Researcher: How does this minibinder start out against DNA packaging Nu1 from Ottowia oryzae?

Target, possibly a single domain: MDKATQAEFASFVGISEARASQLASDGVLIAGGTLRDWTRAYCERLRGQAAGRASDNDPMLTDERARLVRAKREQAEIQLAEQRGEVIRVDAVRTQLANRLAATRDGLLQIPARVSAVLAAETSSEVVFTTLSDELCKALEGLTGSLESNTALGQGASAS

Starting binder: MSKEEKIEKLEERLQLLYAILEVLLSFFIVVLDVKEIVEKNPSLDEEKKKEIIETLDKIMEILKKKSKKIVKQAEEVEKEIEKI

Predicted starting complex, target first:
Amino acid sequence: MDKATQAEFASFVGISEARASQLASDGVLIAGGTLRDWTRAYCERLRGQAAGRASDNDPMLTDERARLVRAKREQAEIQLAEQRGEVIRVDAVRTQLANRLAATRDGLLQIPARVSAVLAAETSSEVVFTTLSDELCKALEGLTGSLESNTALGQGASAS
Amino acid sequence: MSKEEKIEKLEERLQLLYAILEVLLSFFIVVLDVKEIVEKNPSLDEEKKKEIIETLDKIMEILKKKSKKIVKQAEEVEKEIEKI
């Protein structure tokens, strides 16, 4: 509805106006888009940058297959370390945290579809707040539990 | 530590910072969507709509501050990689 400006977007996500101008020149921020449209496009650009930085001239695996294999291996490593009570490697902890953050992102993005009909018809502001709070807490619970495990294990690991 | 090992660790940290930023920005999207839904709700009176929207705007300001911090940290890591 409201069209975004590059200055508004830069302030919104915490980047410089020069960076926002570059994103517009790259076709990420398409003129006439809302802050919501531009934020989604920026998130997609960040995922591409993370994947592109991992790529080199070696054999080409699909990004989806590589994510699946990596996730399965990481889950097994975490389970083994918890059973033994041993120091977990820092790279495995970082990968598990990234996977949990991605799952939290996906859970958050499902909230609007899940609550739209309820909140559109709601007559009580208190119910609006509690509905939103409950959905946000649910999306964040997996991250909180993962952070508690990583905090305890991270205290025993020397990362650098 | 070899240059390759140092770059690899810095790139891993950068990827984690981007993952954190994506969560914060996804939170922005949720708040924006809820704000639109509330604005269009005909059953809430205008005073209650204003109260809810002001709270959502405050949440967005907190998220902006956190996003700026993460972006700054990511820029610092990028500079370190460039020095190597």
């Amino acid at each position: 509805m409201d069209k975004a400006t590059q200055a508004e977007f830069a302030s919104f996500v915490g980047i410089s106006e020069a960076r926002a101008s570059q994103l517009a020149s790259d076709g990420v921020l398409i003129a006439g888009g809302t802050l919501r449209d531009w934020t989604r496009a920026y998130c997609e650009r960040l995922r591409g940058q993370a994947a592109g930085r991992a790529s080199d001239n070696d054999p080409m695996l699909t990004d989806e297959r590589a994510r699946l294999v990596r996730a399965k291996r990481e889950q097994a490593e975490i389970q083994l370390a918890e059973q033994r009570g041993e120091v977990i490697r820092v790279d495995a902890v970082r990968t598990q945290l990234a996977n949990r953050l991605a799952a939290t992102r996906d859970g958050l993005l499902q909230i609007p579809a899940r609550v739209s009909a309820v909140l559109a018809a709601e007559t009580s502001s208190e119910v609006v707040f509690t509905t939103l709070s409950d959905e946000l807490c649910k999306a964040l619970e997996g991250l909180t539990g993962s952070l508690e495990s990583n905090t305890a294990l991270g205290q025993g690991a020397s990362a650098s | 530590m070899s240059k390759e090992e140092k770059i690899e660790k810095l790139e891993e940290r950068l990827q984690l910072l981007y993952a954190i930023l994506e969560v914060l920005l996804s939170f922005f999207i949720v708040v924006l969507d809820v704000k639109e839904i509330v604005e269009k709700n005909p059953s809430l009176d205008e005073e209650k709509k204003k109260e809810i929207i002001e709270t959502l705007d405050k949440i967005m300001e907190i998220l902006k501050k956190k996003s700026k911090k993460i972006v700054k940290q990511a820029e610092e890591v990028e500079k370190e990689i460039e020095k190597i």

Modeller: It has no dependable placement on the target. Every structure and binding outcome here is computed rather than measured.

Researcher: Summarise the predicted binding consequence of L25I with L32M.

Modeller: Reduced binding, so we keep the start. Both swaps reshape hydrophobic side chains in the binder's first helix, but neither design docks reliably, so contacts can't explain the drop.

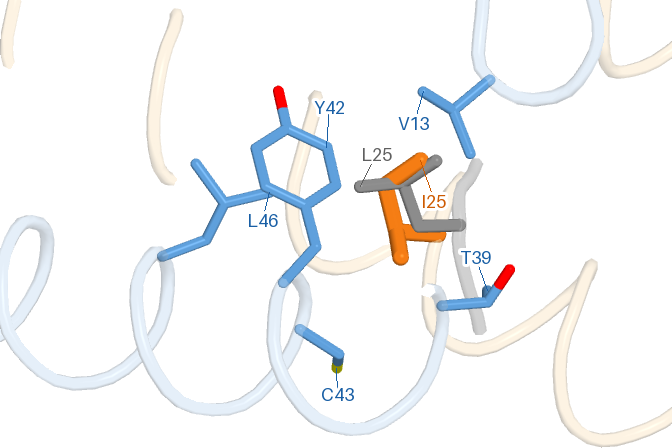
L25I near target Thr39, Tyr42 and Cys43, with the old side chain gray, the new one orange and target residues blue. Here and below, any dashes link polar atoms that lie close in one sampled model; the description keeps to bonds found in a majority of the models.

Researcher: Is the interaction likely to be reinforced by I20V with L21F?

Modeller: No, likely left about as is. Shrinking one first-helix side chain and enlarging its neighbour leaves the placement unresolved, and the start stays.

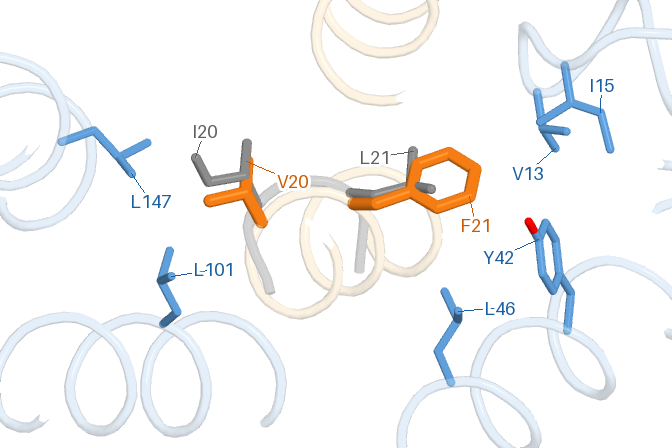
I20V and L21F with target Tyr42, Leu46 and Leu101.

Researcher: How would A19E change predicted engagement?

Modeller: It strengthens engagement, giving the best design so far. The binder now settles, with first-helix Glu19 grazing target Ala98 and Leu101. Its longer side chain may help, though such light contact hardly explains the gain.

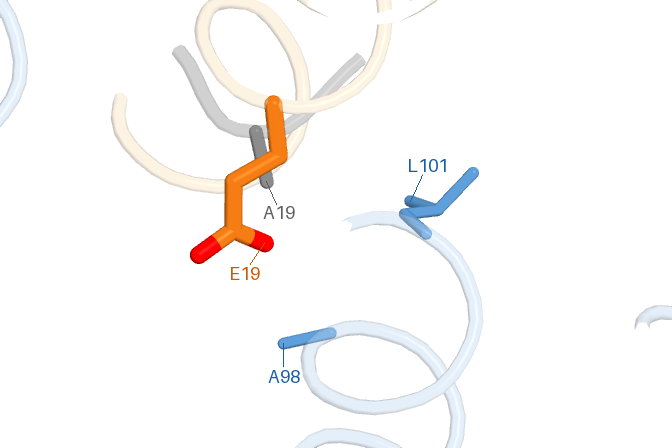
A19E beside target Ala98 and Leu101.

Researcher: Say whether E12K with K48L raises predicted binding.

Modeller: It doesn't; it lowers it sharply, and docking becomes uncertain. The swaps remove first-helix Glu12's salt bridge with target Arg94 and replace second-helix Lys48, which brushes target Thr123. Lysine facing arginine is a plausible cause, but isn't tested alone.

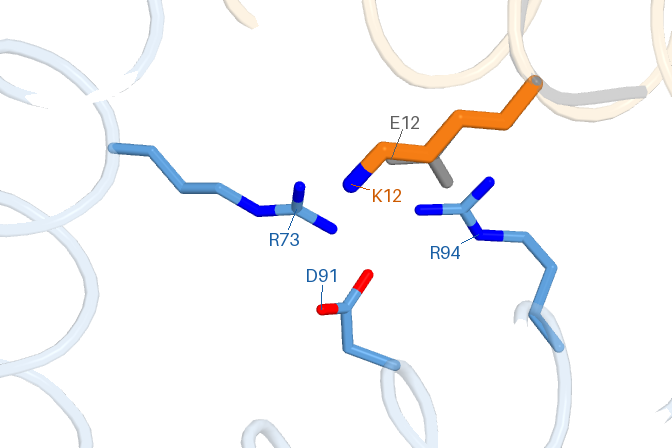
E12K, overlaid on the earlier design's pose, near target Asp91 and Arg94.

Researcher: What's the predicted binding outcome of D33F?

Modeller: A large reduction, with no reliable placement. Asp33, in the first helix, forms a salt bridge with target Arg36 and rests against Pro112. Phenylalanine adds bulk and removes the charge, suggesting that pairing anchors the binder.

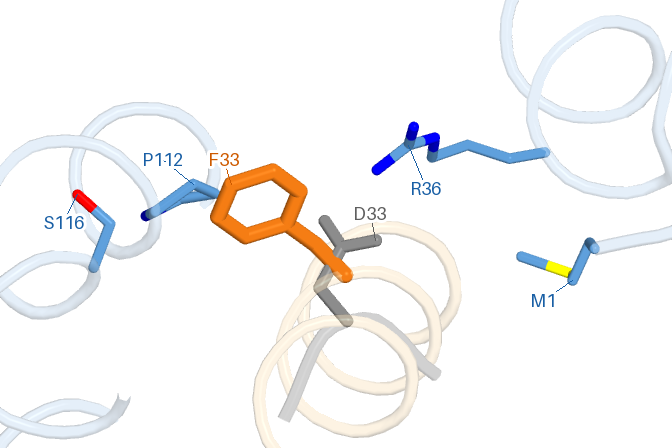
D33F beside target Arg36 and Pro112.

Researcher: Would V34P with V71E help or hurt the modelled interaction?

Modeller: Hurt, badly, leaving no settled pose. First-helix Val34 lies against target Leu119 and Leu132, and second-helix Val71 against Ile15. Proline could disrupt the helix, while glutamate brings charge to a greasy contact; either might be responsible.

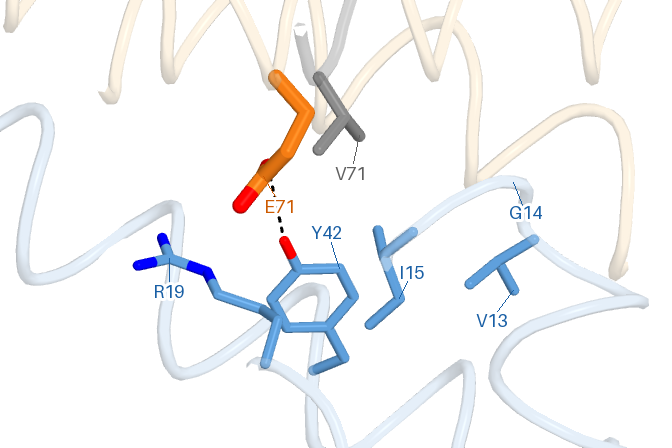
V71E near target Gly14 and Ile15.

Researcher: Summarise the expected binding consequence of R13D with L24I.

Modeller: Enhanced binding, and both first-helix swaps carry forward. Arg13 has no lasting target contact, whereas Asp13 forms a salt bridge with target Arg94. Position 24 makes no consistent contact either way, so the charge reversal is the likelier contributor.

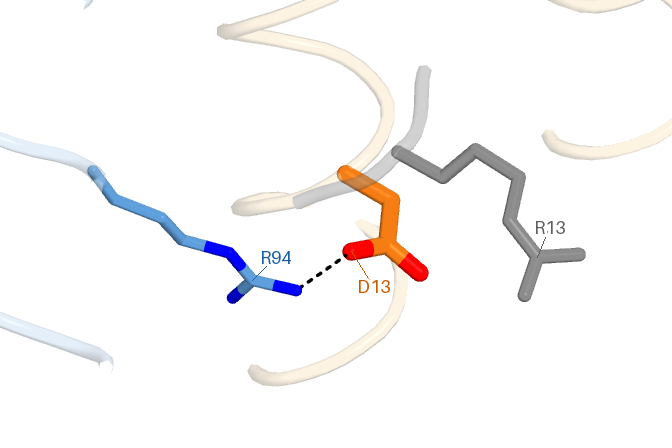
R13D beside target Arg94.

Researcher: Is the interaction likely to be reinforced by E11Q with N41M?

Modeller: No, likely severely undermined. First-helix position 11 touches nothing consistently, before or after. Asn41, in the binder's loop, hydrogen-bonds to the backbone of target Leu119, Ala120 and Glu122. Methionine reaches Val128 instead and can't replace those bonds, which may be why binder Ile37, Leu44 and Ile52 also lose contacts.

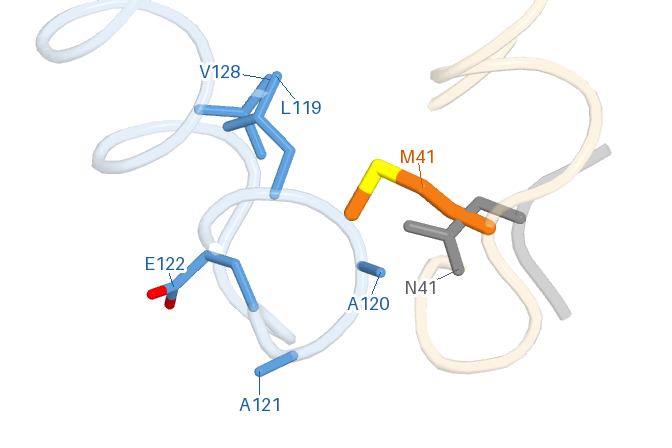
N41M with target Leu119, Ala120, Glu122 and Val128.

Researcher: How would I37K with L44K change predicted engagement?

Modeller: It weakens engagement greatly, and the placement becomes unreliable. First-helix Ile37 nestles against target Ser116, Leu119 and Ala120, while loop residue Leu44 meets Thr123. These uncharged surfaces probably offer lysine little compensation for shedding water.

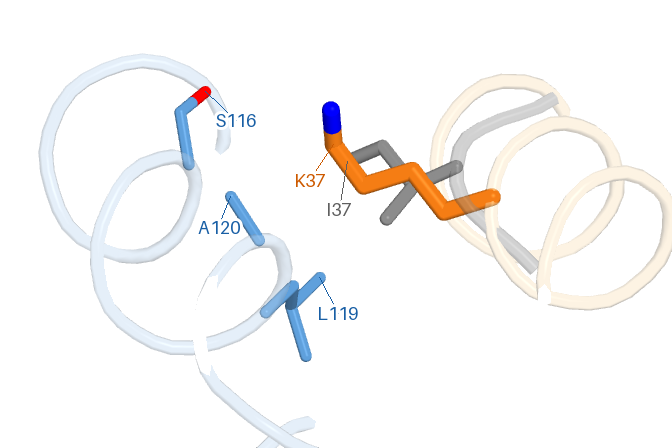
I37K beside target Ser116, Leu119 and Ala120.

Researcher: Say whether L25D with L32F raises predicted binding.

Modeller: It doesn't; it lowers it steeply, with no trustworthy pose. In the first helix, Leu25 fits against target Val13, Thr39, Tyr42 and Cys43, and Leu32 against Phe12 and Leu35. Burying aspartate in that largely nonpolar patch looks costly, though this round can't separate the swaps.

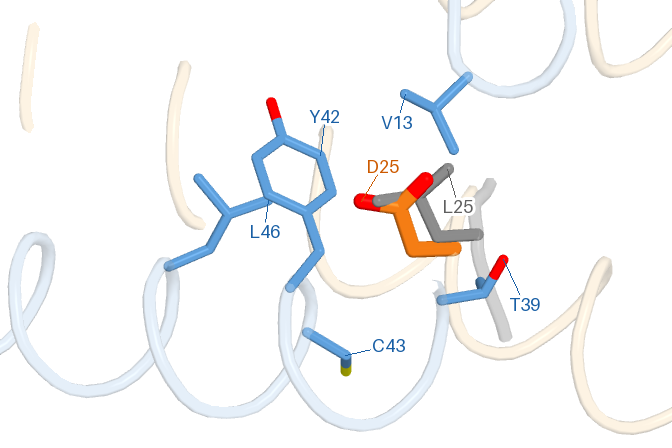
L25D among target Val13, Thr39, Tyr42 and Cys43.

Researcher: What's the predicted binding outcome of S43D with L56I?

Modeller: A large reduction. Loop position 43 still touches target Thr123, while second-helix position 56 loses its faint contact with Leu132. Binder Asn41 also loses its packing with target Ala120, and Ile52 with Phe129. Aspartate near target Glu122 may be repelled, but the cause is uncertain.

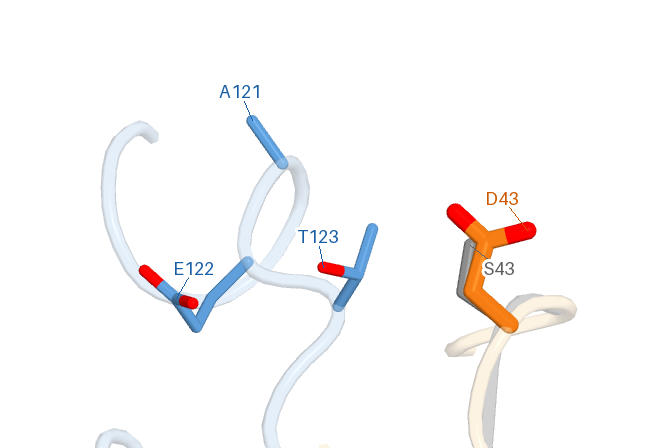
S43D beside target Glu122 and Thr123.

Researcher: Would L32F with S43N help or hurt the modelled interaction?

Modeller: Help, and both enter the best design so far. Phe32 keeps leucine's contacts with target Phe12 and Leu35 and adds Arg36. Neutral Asn43 keeps Thr123 and hydrogen-bonds to the backbone of target Ala121. Elsewhere, binder Glu8 pairs with target Arg73 and Phe28 meets Thr39, while Gln15 leaves Ala50. Either swap could drive the gain, but Asp25 now looks the likelier culprit in the earlier L32F round.

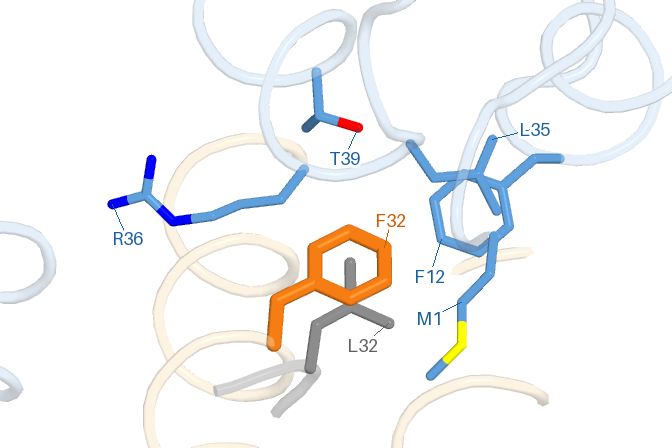
L32F with target Phe12, Leu35 and Arg36.

Researcher: Summarise the predicted binding consequence of I29V with I37L.

Modeller: Reduced binding. In the first helix, the shorter Val29 keeps target Thr39 and Arg40 but loses Leu109; Leu37 keeps Ser116 and Leu119 but loses Ala120. Binder Glu19, Val23 and Asn41 shed contacts too, suggesting that isoleucine's shape matters at one or both sites.

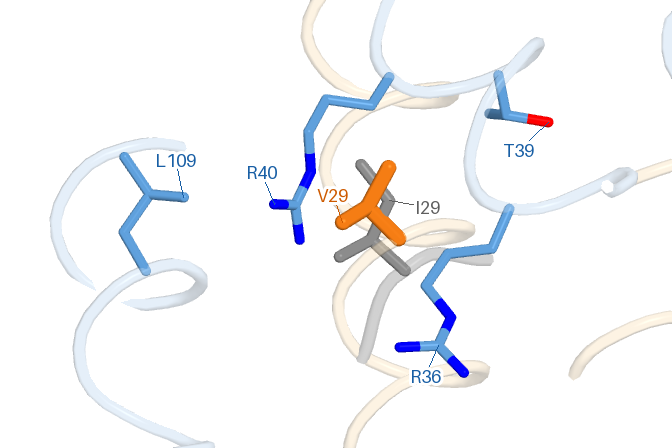
I29V near target Thr39, Arg40 and Leu109.

Researcher: Is the interaction likely to be reinforced by E19L with K68H?

Modeller: Yes, likely greatly reinforced, and both carry forward. Leu19 keeps target Ala98 and Leu101 and adds Ala102, a nonpolar patch that should suit it better than glutamate. Second-helix His68 retains lysine's contact with target Gly14 and adds hydrogen bonds to the backbone of Ser11 and Phe12. Both may contribute, despite binder Glu22 losing its hydrogen bond to target Arg47's backbone.

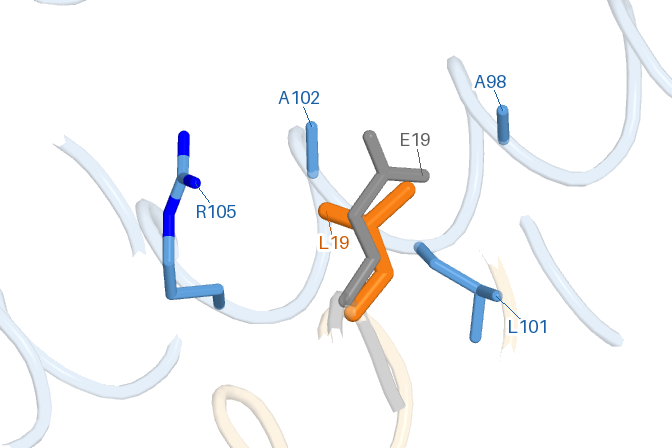
E19L beside target Ala98, Leu101 and Ala102.

Researcher: How would L19Y with L44T change predicted engagement?

Modeller: It weakens engagement considerably. Tyr19 keeps target Ala98 and Leu101 but trades Ala102 for Ala50. In the loop, Thr44 only skims target Glu122, where leucine covers Thr123 and Ser124. Binder Val23 and Val30 lose contacts too, so the bulky ring, the smaller loop residue or both may shift the helix.

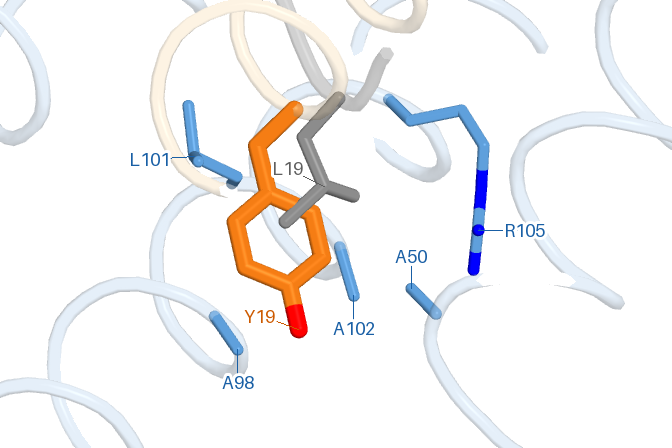
L19Y with target Ala50, Ala98, Leu101 and Ala102.

Researcher: Say whether F27W with E78D raises predicted binding.

Modeller: It doesn't; it lowers it. First-helix Trp27 keeps phenylalanine's contacts with target Leu108 and Leu136 and adds Leu140. Second-helix Asp78, however, loses glutamate's salt bridge with target Arg19, probably for lack of reach. That loss, or crowding by tryptophan, may outweigh the added contact.

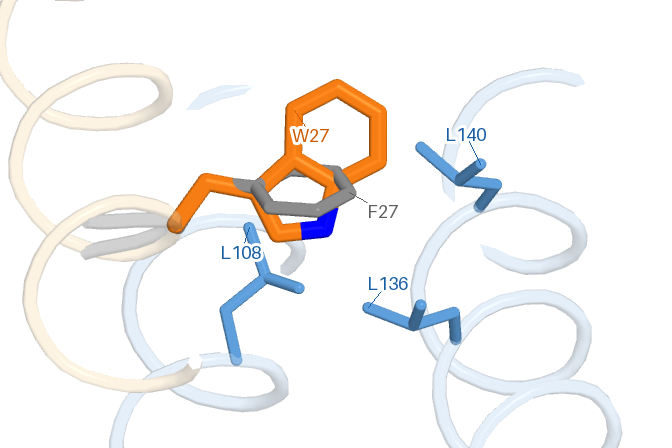
F27W beside target Leu108, Leu136 and Leu140.

Researcher: Which design is best overall?

Modeller: The one from the E19L and K68H round. It carries R13D, A19L, L24I, L32F, S43N and K68H, has a confidently modelled interface, and is predicted to bind far better than the start.

Final binder: MSKEEKIEKLEEDLQLLYLILEVILSFFIVVFDVKEIVEKNPNLDEEKKKEIIETLDKIMEILKKKSHKIVKQAEEVEKEIEKI

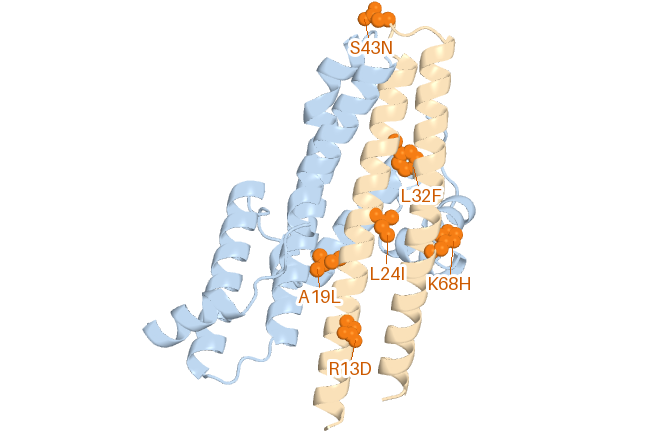
The final complex, with target pale blue, binder pale orange and side chains that differ from the start as orange spheres.

Researcher: What does this target want from a binder?

Modeller: The predictions favor a well-fitted hydrophobic first helix: Leu19 against target Ala98, Leu101 and Ala102, Leu25 against Tyr42 and Cys43, and Phe32 against Phe12 and Leu35, supported by Phe27, Ile29, Val34 and Ile37. Binder acids should face target arginines: Glu12 and Asp13 at Arg94, Glu22 at Arg105, Asp33 at Arg36, and Glu78 at Arg19. Polar Asn41, Asn43 and His68 hydrogen-bond to the target's backbone, while Leu44 and Val71 add nonpolar contact.

Most swaps come in pairs, so individual blame is tentative. Still, the predictions favor avoiding new charges at binder positions 25, 37, 43, 44 and 71, proline within the first helix, tyrosine at 19, and swaps that sacrifice those salt bridges or backbone hydrogen bonds.